User: How can a small helical binder cover greasy side chains on a protein surface while accommodating the charged and polar groups among them? My target is an RNA polymerase sigma factor from Bacillota.

Target sequence: MNSQLSQEAAREMFEQYSPYVYRTAWLLTKSDALADDITQETFIQAFRKYGTYNPDKPFKPWIYKITLNTMRNMVRKRQWLTLFGIMPEQADERSAEHVVMEGEEQAQLRKEIDRLPRKLREVIVLHFYAGLKLGEAAEALEIPLGTCKSRLHAGLTKLRKQVPQNDFFQYRKGGDEVYDRG

Starting minibinder: SLLKLFSEVLNFYLEIEDDDDDDDDDDKEKAEEILREIFQLMPTSDPKEKEKKIEKVKKRFKKAIQ

Folding the sequences together gives this model.
């Protein structure tokens, strides 16, 4: 059999998973342009390599492994260009339109994730958003599993400290009445 | 709210010591799965579906800590 994936199945796979691949790349690279490029190339590679996919295994780890390989190649090329001064270093290239699509609580959690050191953020996004097991995330990041586990713990510890619960609630109840007399 | 649930589950997860206790390992895995569900709920924009899933996660969390 020369093809392992029908045209209709390929379309359904792209429509079902491309938003999630895009979102993962978007969270990891902080760049609309890189996320677009990574998503496009990921599905080109996924269609080409589909014959190697074991359908008895979960699809998401397979497609995200391709996503991470694609992302690593593109980011490394960009880092090389930045190091030689050919391309400026990027901080955040996301459009306001993509940020506005989030709900308020979603935007708050994303903001706290963005504030994590990059090494911690990568493990959080890969493990929780992409759904990779820590072993799979460690392999993709080319770090020891123990390092991956410690970064997960450190990232969650920072998130616990950064996510407010009741920071201003007490002041609001007292301040307005006192000020009025004032 | 979703952030309050996140903080509660996160506190529970991080307060479980890695002391090679088999019971602690099982509780930690349950809390980790609940955290994953919360993270994956964050992209959801439908308020009714979000609220339904939050309530389901709250029930699983209460059961896990008993």

Expert: Burying nonpolar surface is generally favorable, but a polar group that loses its water needs a new partner. Here the binder's first two helices lie against a helical surface of the target that presents both kinds. All structures and binding effects discussed here are computed, and none has been tested experimentally.

User: The first step is M42L with T44V. Binder M42 touches target Q106 and L109, and both old residues hydrogen-bond to Q106 through their backbones. What happens?

Expert: The pair is predicted to be neutral and is not kept. L42 adds contact with target Y129 but loses its hydrogen bond, perhaps an even trade. V44 retains its own, which needs no particular side chain.

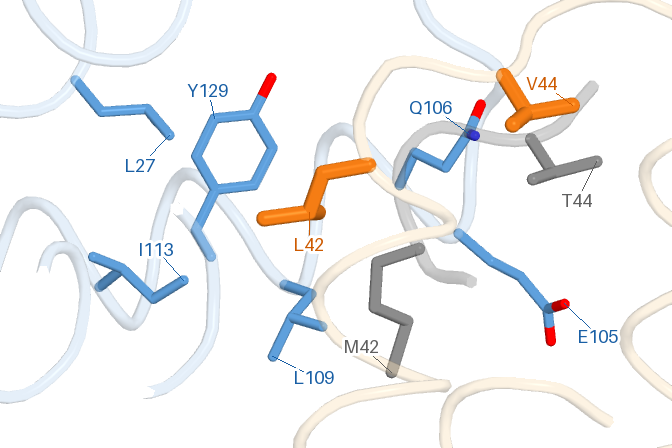
M42L and T44V near target Q106, L109 and Y129, with old side chains gray, new ones orange and target residues blue. Only one of the repeated predictions is pictured each time, with dashes for its possible hydrogen bonds; the discussion ignores those that don't recur across predictions.

User: What about S1N, F6W, R36T and L41F? Binder F6 rests on target L109, L159 and V163, and R36 meets H127 and F128. S1 and L41 only graze E105 and Q106, respectively.

Expert: Predicted affinity falls, and no reliable pose emerges. Tryptophan may crowd the pocket around position 6, but any of the four could be responsible.

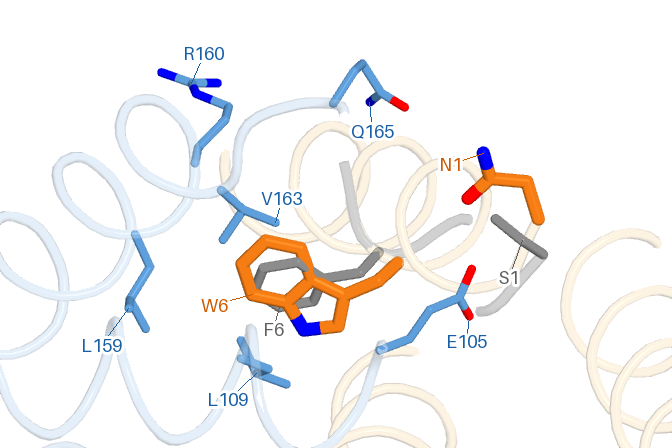
F6W and S1N with target E105, L109, L159 and V163.

User: Binder L3 lies against target E105 and Q108. How does L3I fare?

Expert: Computed binding is essentially unchanged, so the starting design stays. Isoleucine keeps both neighbors and also reaches target L109. Leucine and its isomer seem to serve about equally here.

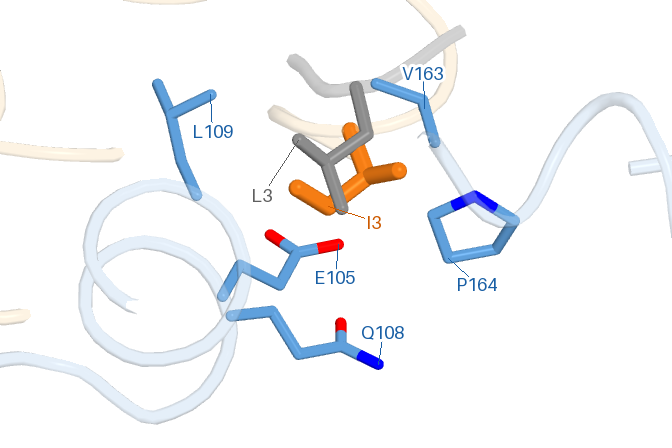
L3I with target E105, Q108 and L109.

User: And L10G? Binder L10 sits against target L156, L159 and R160.

Expert: Predicted affinity falls sharply, and the binder can no longer be placed with confidence. Glycine removes the side chain covering this nonpolar patch and also favors helices poorly, so both packing and folding probably suffer.

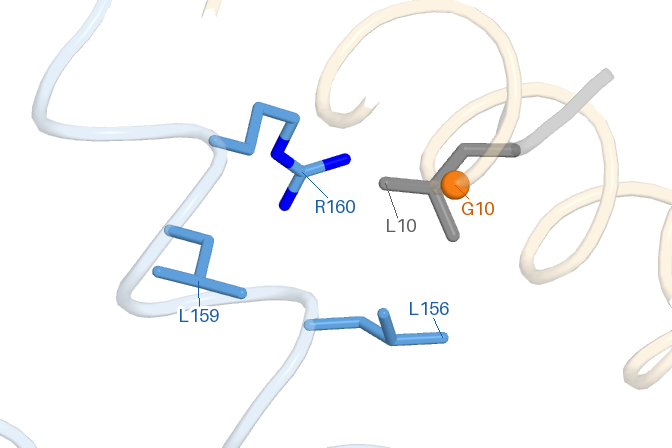
L10G with target L156, L159 and R160.

User: Next come L14R, R36W, F39L and P43S. Binder L14 touches target L156 and R160, R36 meets H127 and F128, F39 nestles among I113, I124, F128 and Y129, and P43 touches Y129.

Expert: This is a much poorer predicted binder, with no dependable pose. Shrinking F39 could leave a cavity, and arginine at 14 could repel target R160, though these effects cannot be separated from the others.

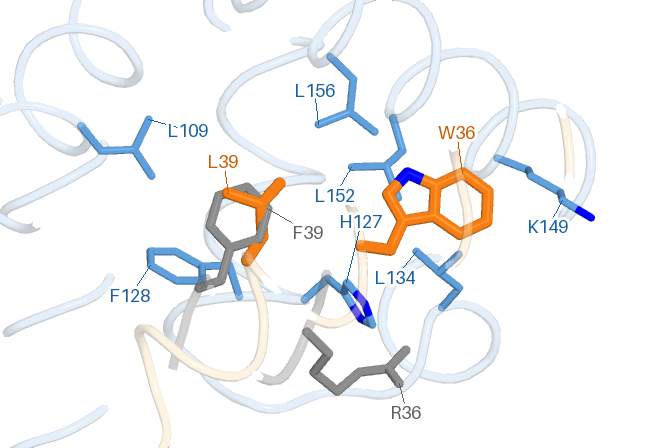
F39L and R36W with target L109, H127, F128 and L156.

User: Binder K50, on the third helix, has no lasting contact with the target. What does K50L do?

Expert: Predicted affinity rises substantially, making this the best design so far. L50 now lies against target Q106. Leucine may shelter that side chain or steady the binder's helices, since the new contact alone seems small for such a gain.

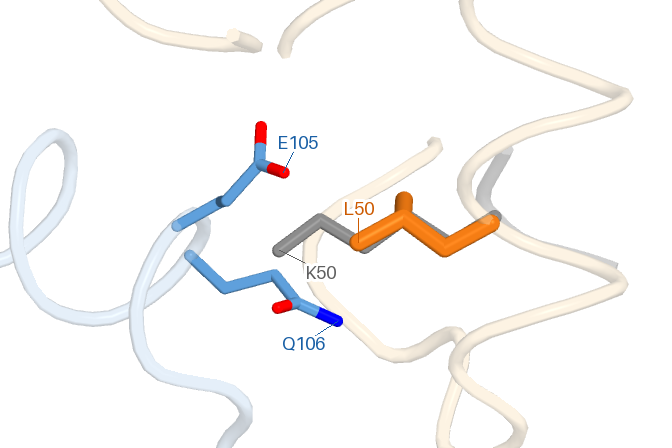
K50L near target E105 and Q106, with the old binder laid onto the new pose.

User: With L50 in place, what about I16Y and Q40H? Binder I16 makes no steady target contact, and Q40 now only brushes target F128 and Y129.

Expert: Computed binding goes down. H40 leans on target Y129 and hydrogen-bonds to its backbone, while Y16 stays off the interface. The contacts do not explain the decline.

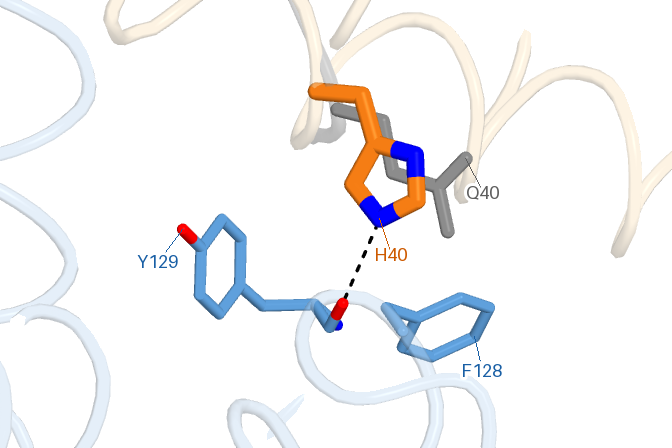
Q40H with target F128 and Y129.

User: Consider L3R, K4M, L14W and F61D. Binder L3 now touches target Q108, L109, V163 and P164, and L14 touches L156 and R160. K4 and F61 have no regular target partner.

Expert: The set is predicted to be strongly deleterious, and its pose is uncertain. Arginine brings charge into a largely nonpolar spot, and aspartate at 61 might destabilize the binder's fold, but neither is isolated as the cause.

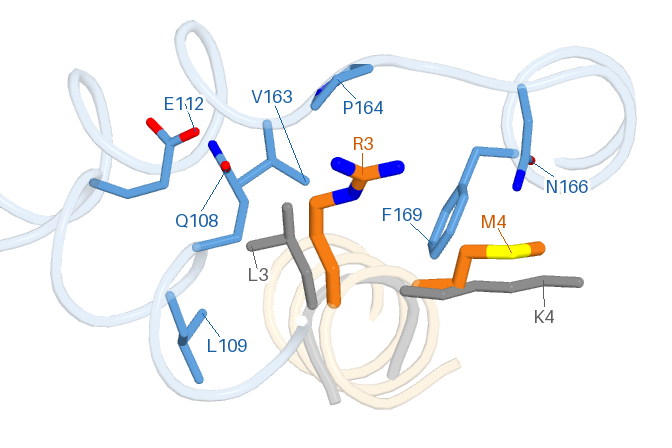
L3R and K4M with target Q108, L109, V163 and P164.

User: What about L3M with E32D? L3 has those same neighbors, and binder E32 hydrogen-bonds to target H127 and touches F128.

Expert: Predicted affinity rises, and this becomes the best design so far. M3 contacts target Q108, L109 and V163, while D32 keeps the bond to H127 and lies against it instead of F128. Binder L35 gains target L156, and R36 loses a hydrogen bond to the H127 backbone. Flexible methionine or the shorter acid may let the helices settle better, but the credit belongs to the pair.

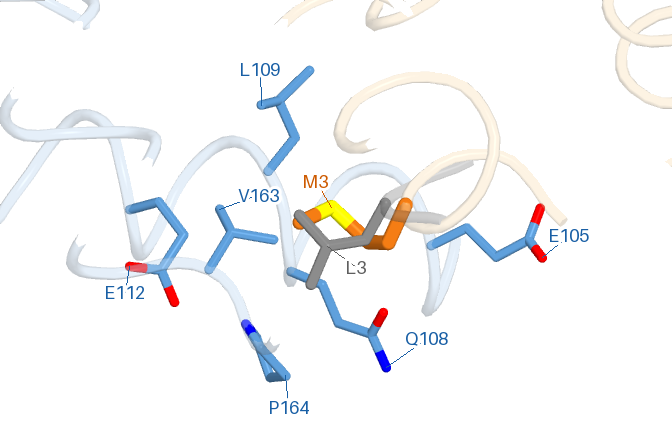
L3M with target Q108, L109 and V163.

User: Building on that, how do F12R and P43F fare? Binder F12 is off the interface, and P43 touches target Y129.

Expert: Computed binding stays about level, so neither is kept. R12 finds no partner, but F43 spreads across target R23, W26, L27 and Y129. Binder L41 gains a backbone hydrogen bond to target Q106, while L35 loses L156. Gains and losses may cancel.

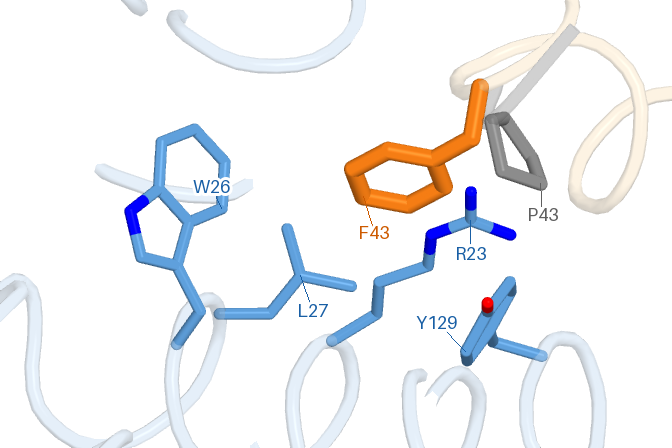
P43F with target R23, W26, L27 and Y129.

User: And K4R with F12R? Neither old residue holds a contact with the target.

Expert: These replacements are predicted to be neutral and are left behind. Neither arginine engages the target steadily, so both positions probably face solvent, which accommodates charge easily.

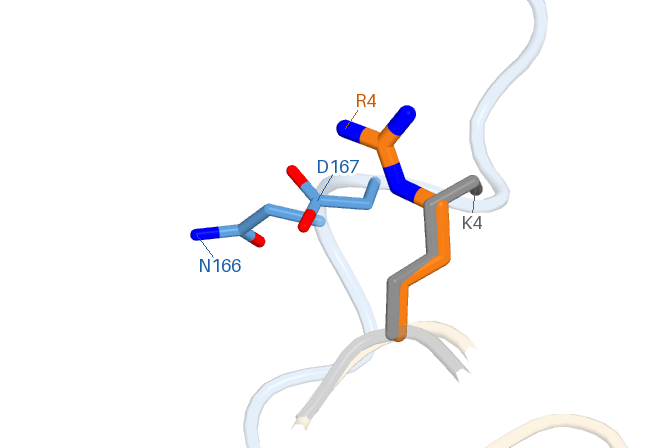
K4R with target N166 and D167.

User: Next are F6M, L10Y, E15W and L50D. Binder F6 covers target L109, L159 and V163, and L10 covers L156, L159 and R160. E15 skims R160, and L50 touches Q106.

Expert: Computed binding goes down steeply. The pose shifts, with Y10 hydrogen-bonding to target H153 and T157 but leaving L159. M6 retains only L159, W15 and D50 have no steady partners, and binder Y13 and L14 lose their contacts. New interactions, including a hydrogen bond from binder N11 to target R160, apparently cannot replace the original nonpolar fit.

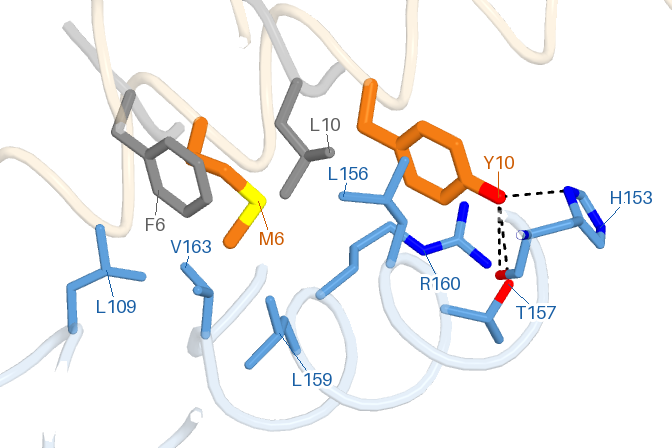
L10Y and F6M with target L109, H153, L156, T157 and L159.

User: Binder L41 makes only glancing contact with target Q106. What follows from L41E?

Expert: The result is a far poorer predicted binder. E41 still just grazes Q106, while binder M42 gains a backbone hydrogen bond to Q106 and loses target R110. Those small shifts hardly explain the drop. Leucine may support the binder's own packing, or the added charge may be unwelcome here.

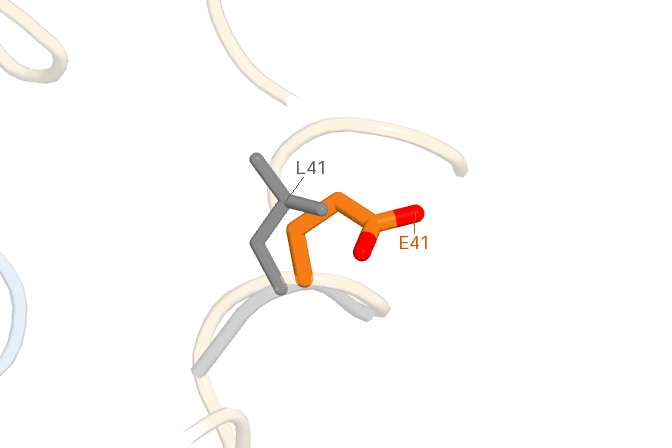
L41E, with no target residue close enough to be drawn.

User: What about S1R with L2N? Binder S1 brushes target E105, and L2 touches E105 and Q106, with a backbone hydrogen bond to E105.

Expert: Predicted affinity falls a long way. Both new residues bond to target E105 through their backbones, but N2 loses Q106. Binder F39 gains target L109, and L35 loses L156. Losing leucine's nonpolar cover is a plausible cause, although arginine could contribute.

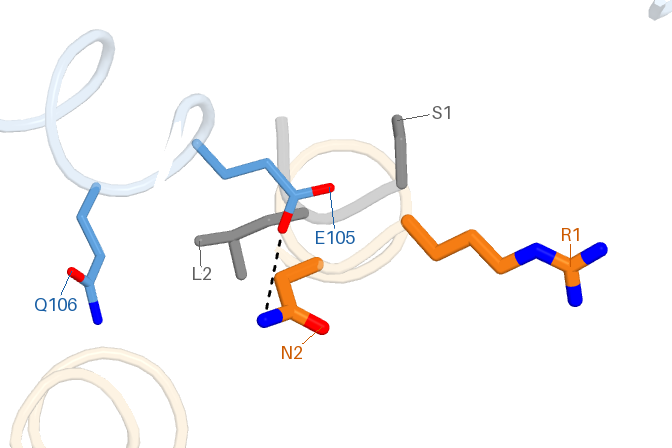
L2N and S1R with target E105 and Q106.

User: Now take F12R, R36K, M42L and P43F together. Binder F12 has no target partner, R36 rests on target F128, M42 on L109, R110 and I113, and P43 on Y129.

Expert: The combination is predicted to be beneficial, and all four carry forward in the best design so far. K36 touches target H127 and F128, L42 keeps L109 and R110, and F43 again reaches R23, W26, L27 and Y129. R12 stays off the interface. As before, binder L41 bonds to Q106 and L35 loses L156. Since F12R with P43F is neutral, the gain likely involves K36 or L42, perhaps in cooperation with the new ring.

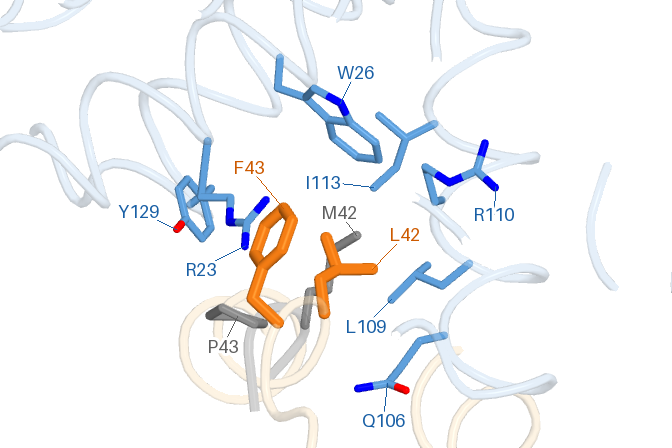
M42L and P43F with target R23, W26, L109, R110 and Y129.

User: How about Y13F with L14D? Both old residues touch target L156, and L14 also touches R160.

Expert: Computed binding goes down. F13 keeps target L156, and D14 forms a salt bridge with R160 but leaves L156. Binder L10 also loses L156, and Q40 loses target Y129. The salt bridge probably fails to repay the lost nonpolar burial, though Y13F may share the cost.

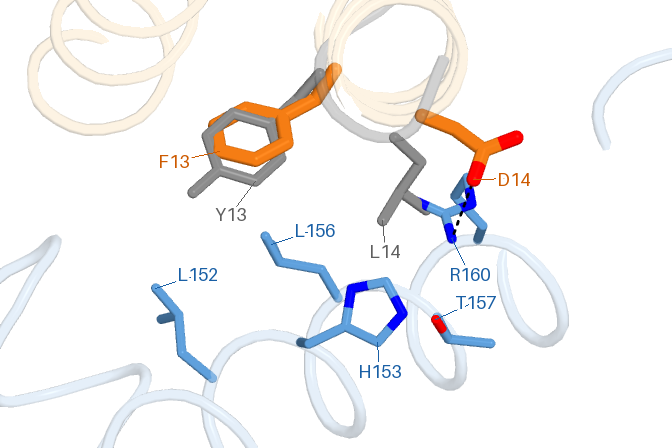
L14D and Y13F with target L156 and R160.

User: Which design comes out best, and what does this target want?

Expert: The best carries L3M, F12R, E32D, R36K, M42L, P43F and K50L. It is a far better predicted binder than the start, with a confidently modeled interface.

Final sequence: SLMKLFSEVLNRYLEIEDDDDDDDDDDKEKADEILKEIFQLLFTSDPKELEKKIEKVKKRFKKAIQ

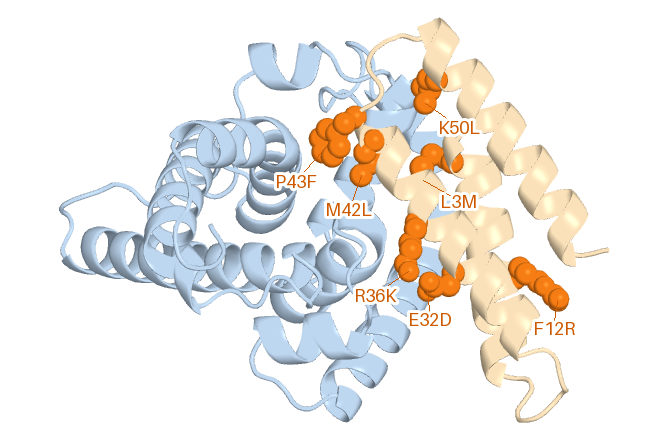
The final complex, with the target pale blue, the binder pale orange and side chains that differ from the start as orange spheres.

The predictions favor a mostly nonpolar face on the binder's first helix: leucine at 2 against target E105 and Q106, methionine or a similar side chain at 3, and phenylalanine at 6 against L109, L159 and V163. Binder L10, Y13 and L14 continue that face over target L156, with the leucines also reaching R160.

On the second helix, they favor binder L35 and F39 around target F128, L42 against L109 and R110, and F43 toward W26 and Y129. Polar contacts border this core, with binder D32 and K36 at target H127 and Q40 at the Y129 backbone. Many of these preferences rest on grouped replacements.

The clearest evidence from single replacements favors leucine at binder positions 10, 41 and 50, even though the latter two have little target contact. The predictions argue against glycine at 10, glutamate at 41 or lysine at 50, and more tentatively against giving up nonpolar cover to gain a hydrogen bond or salt bridge.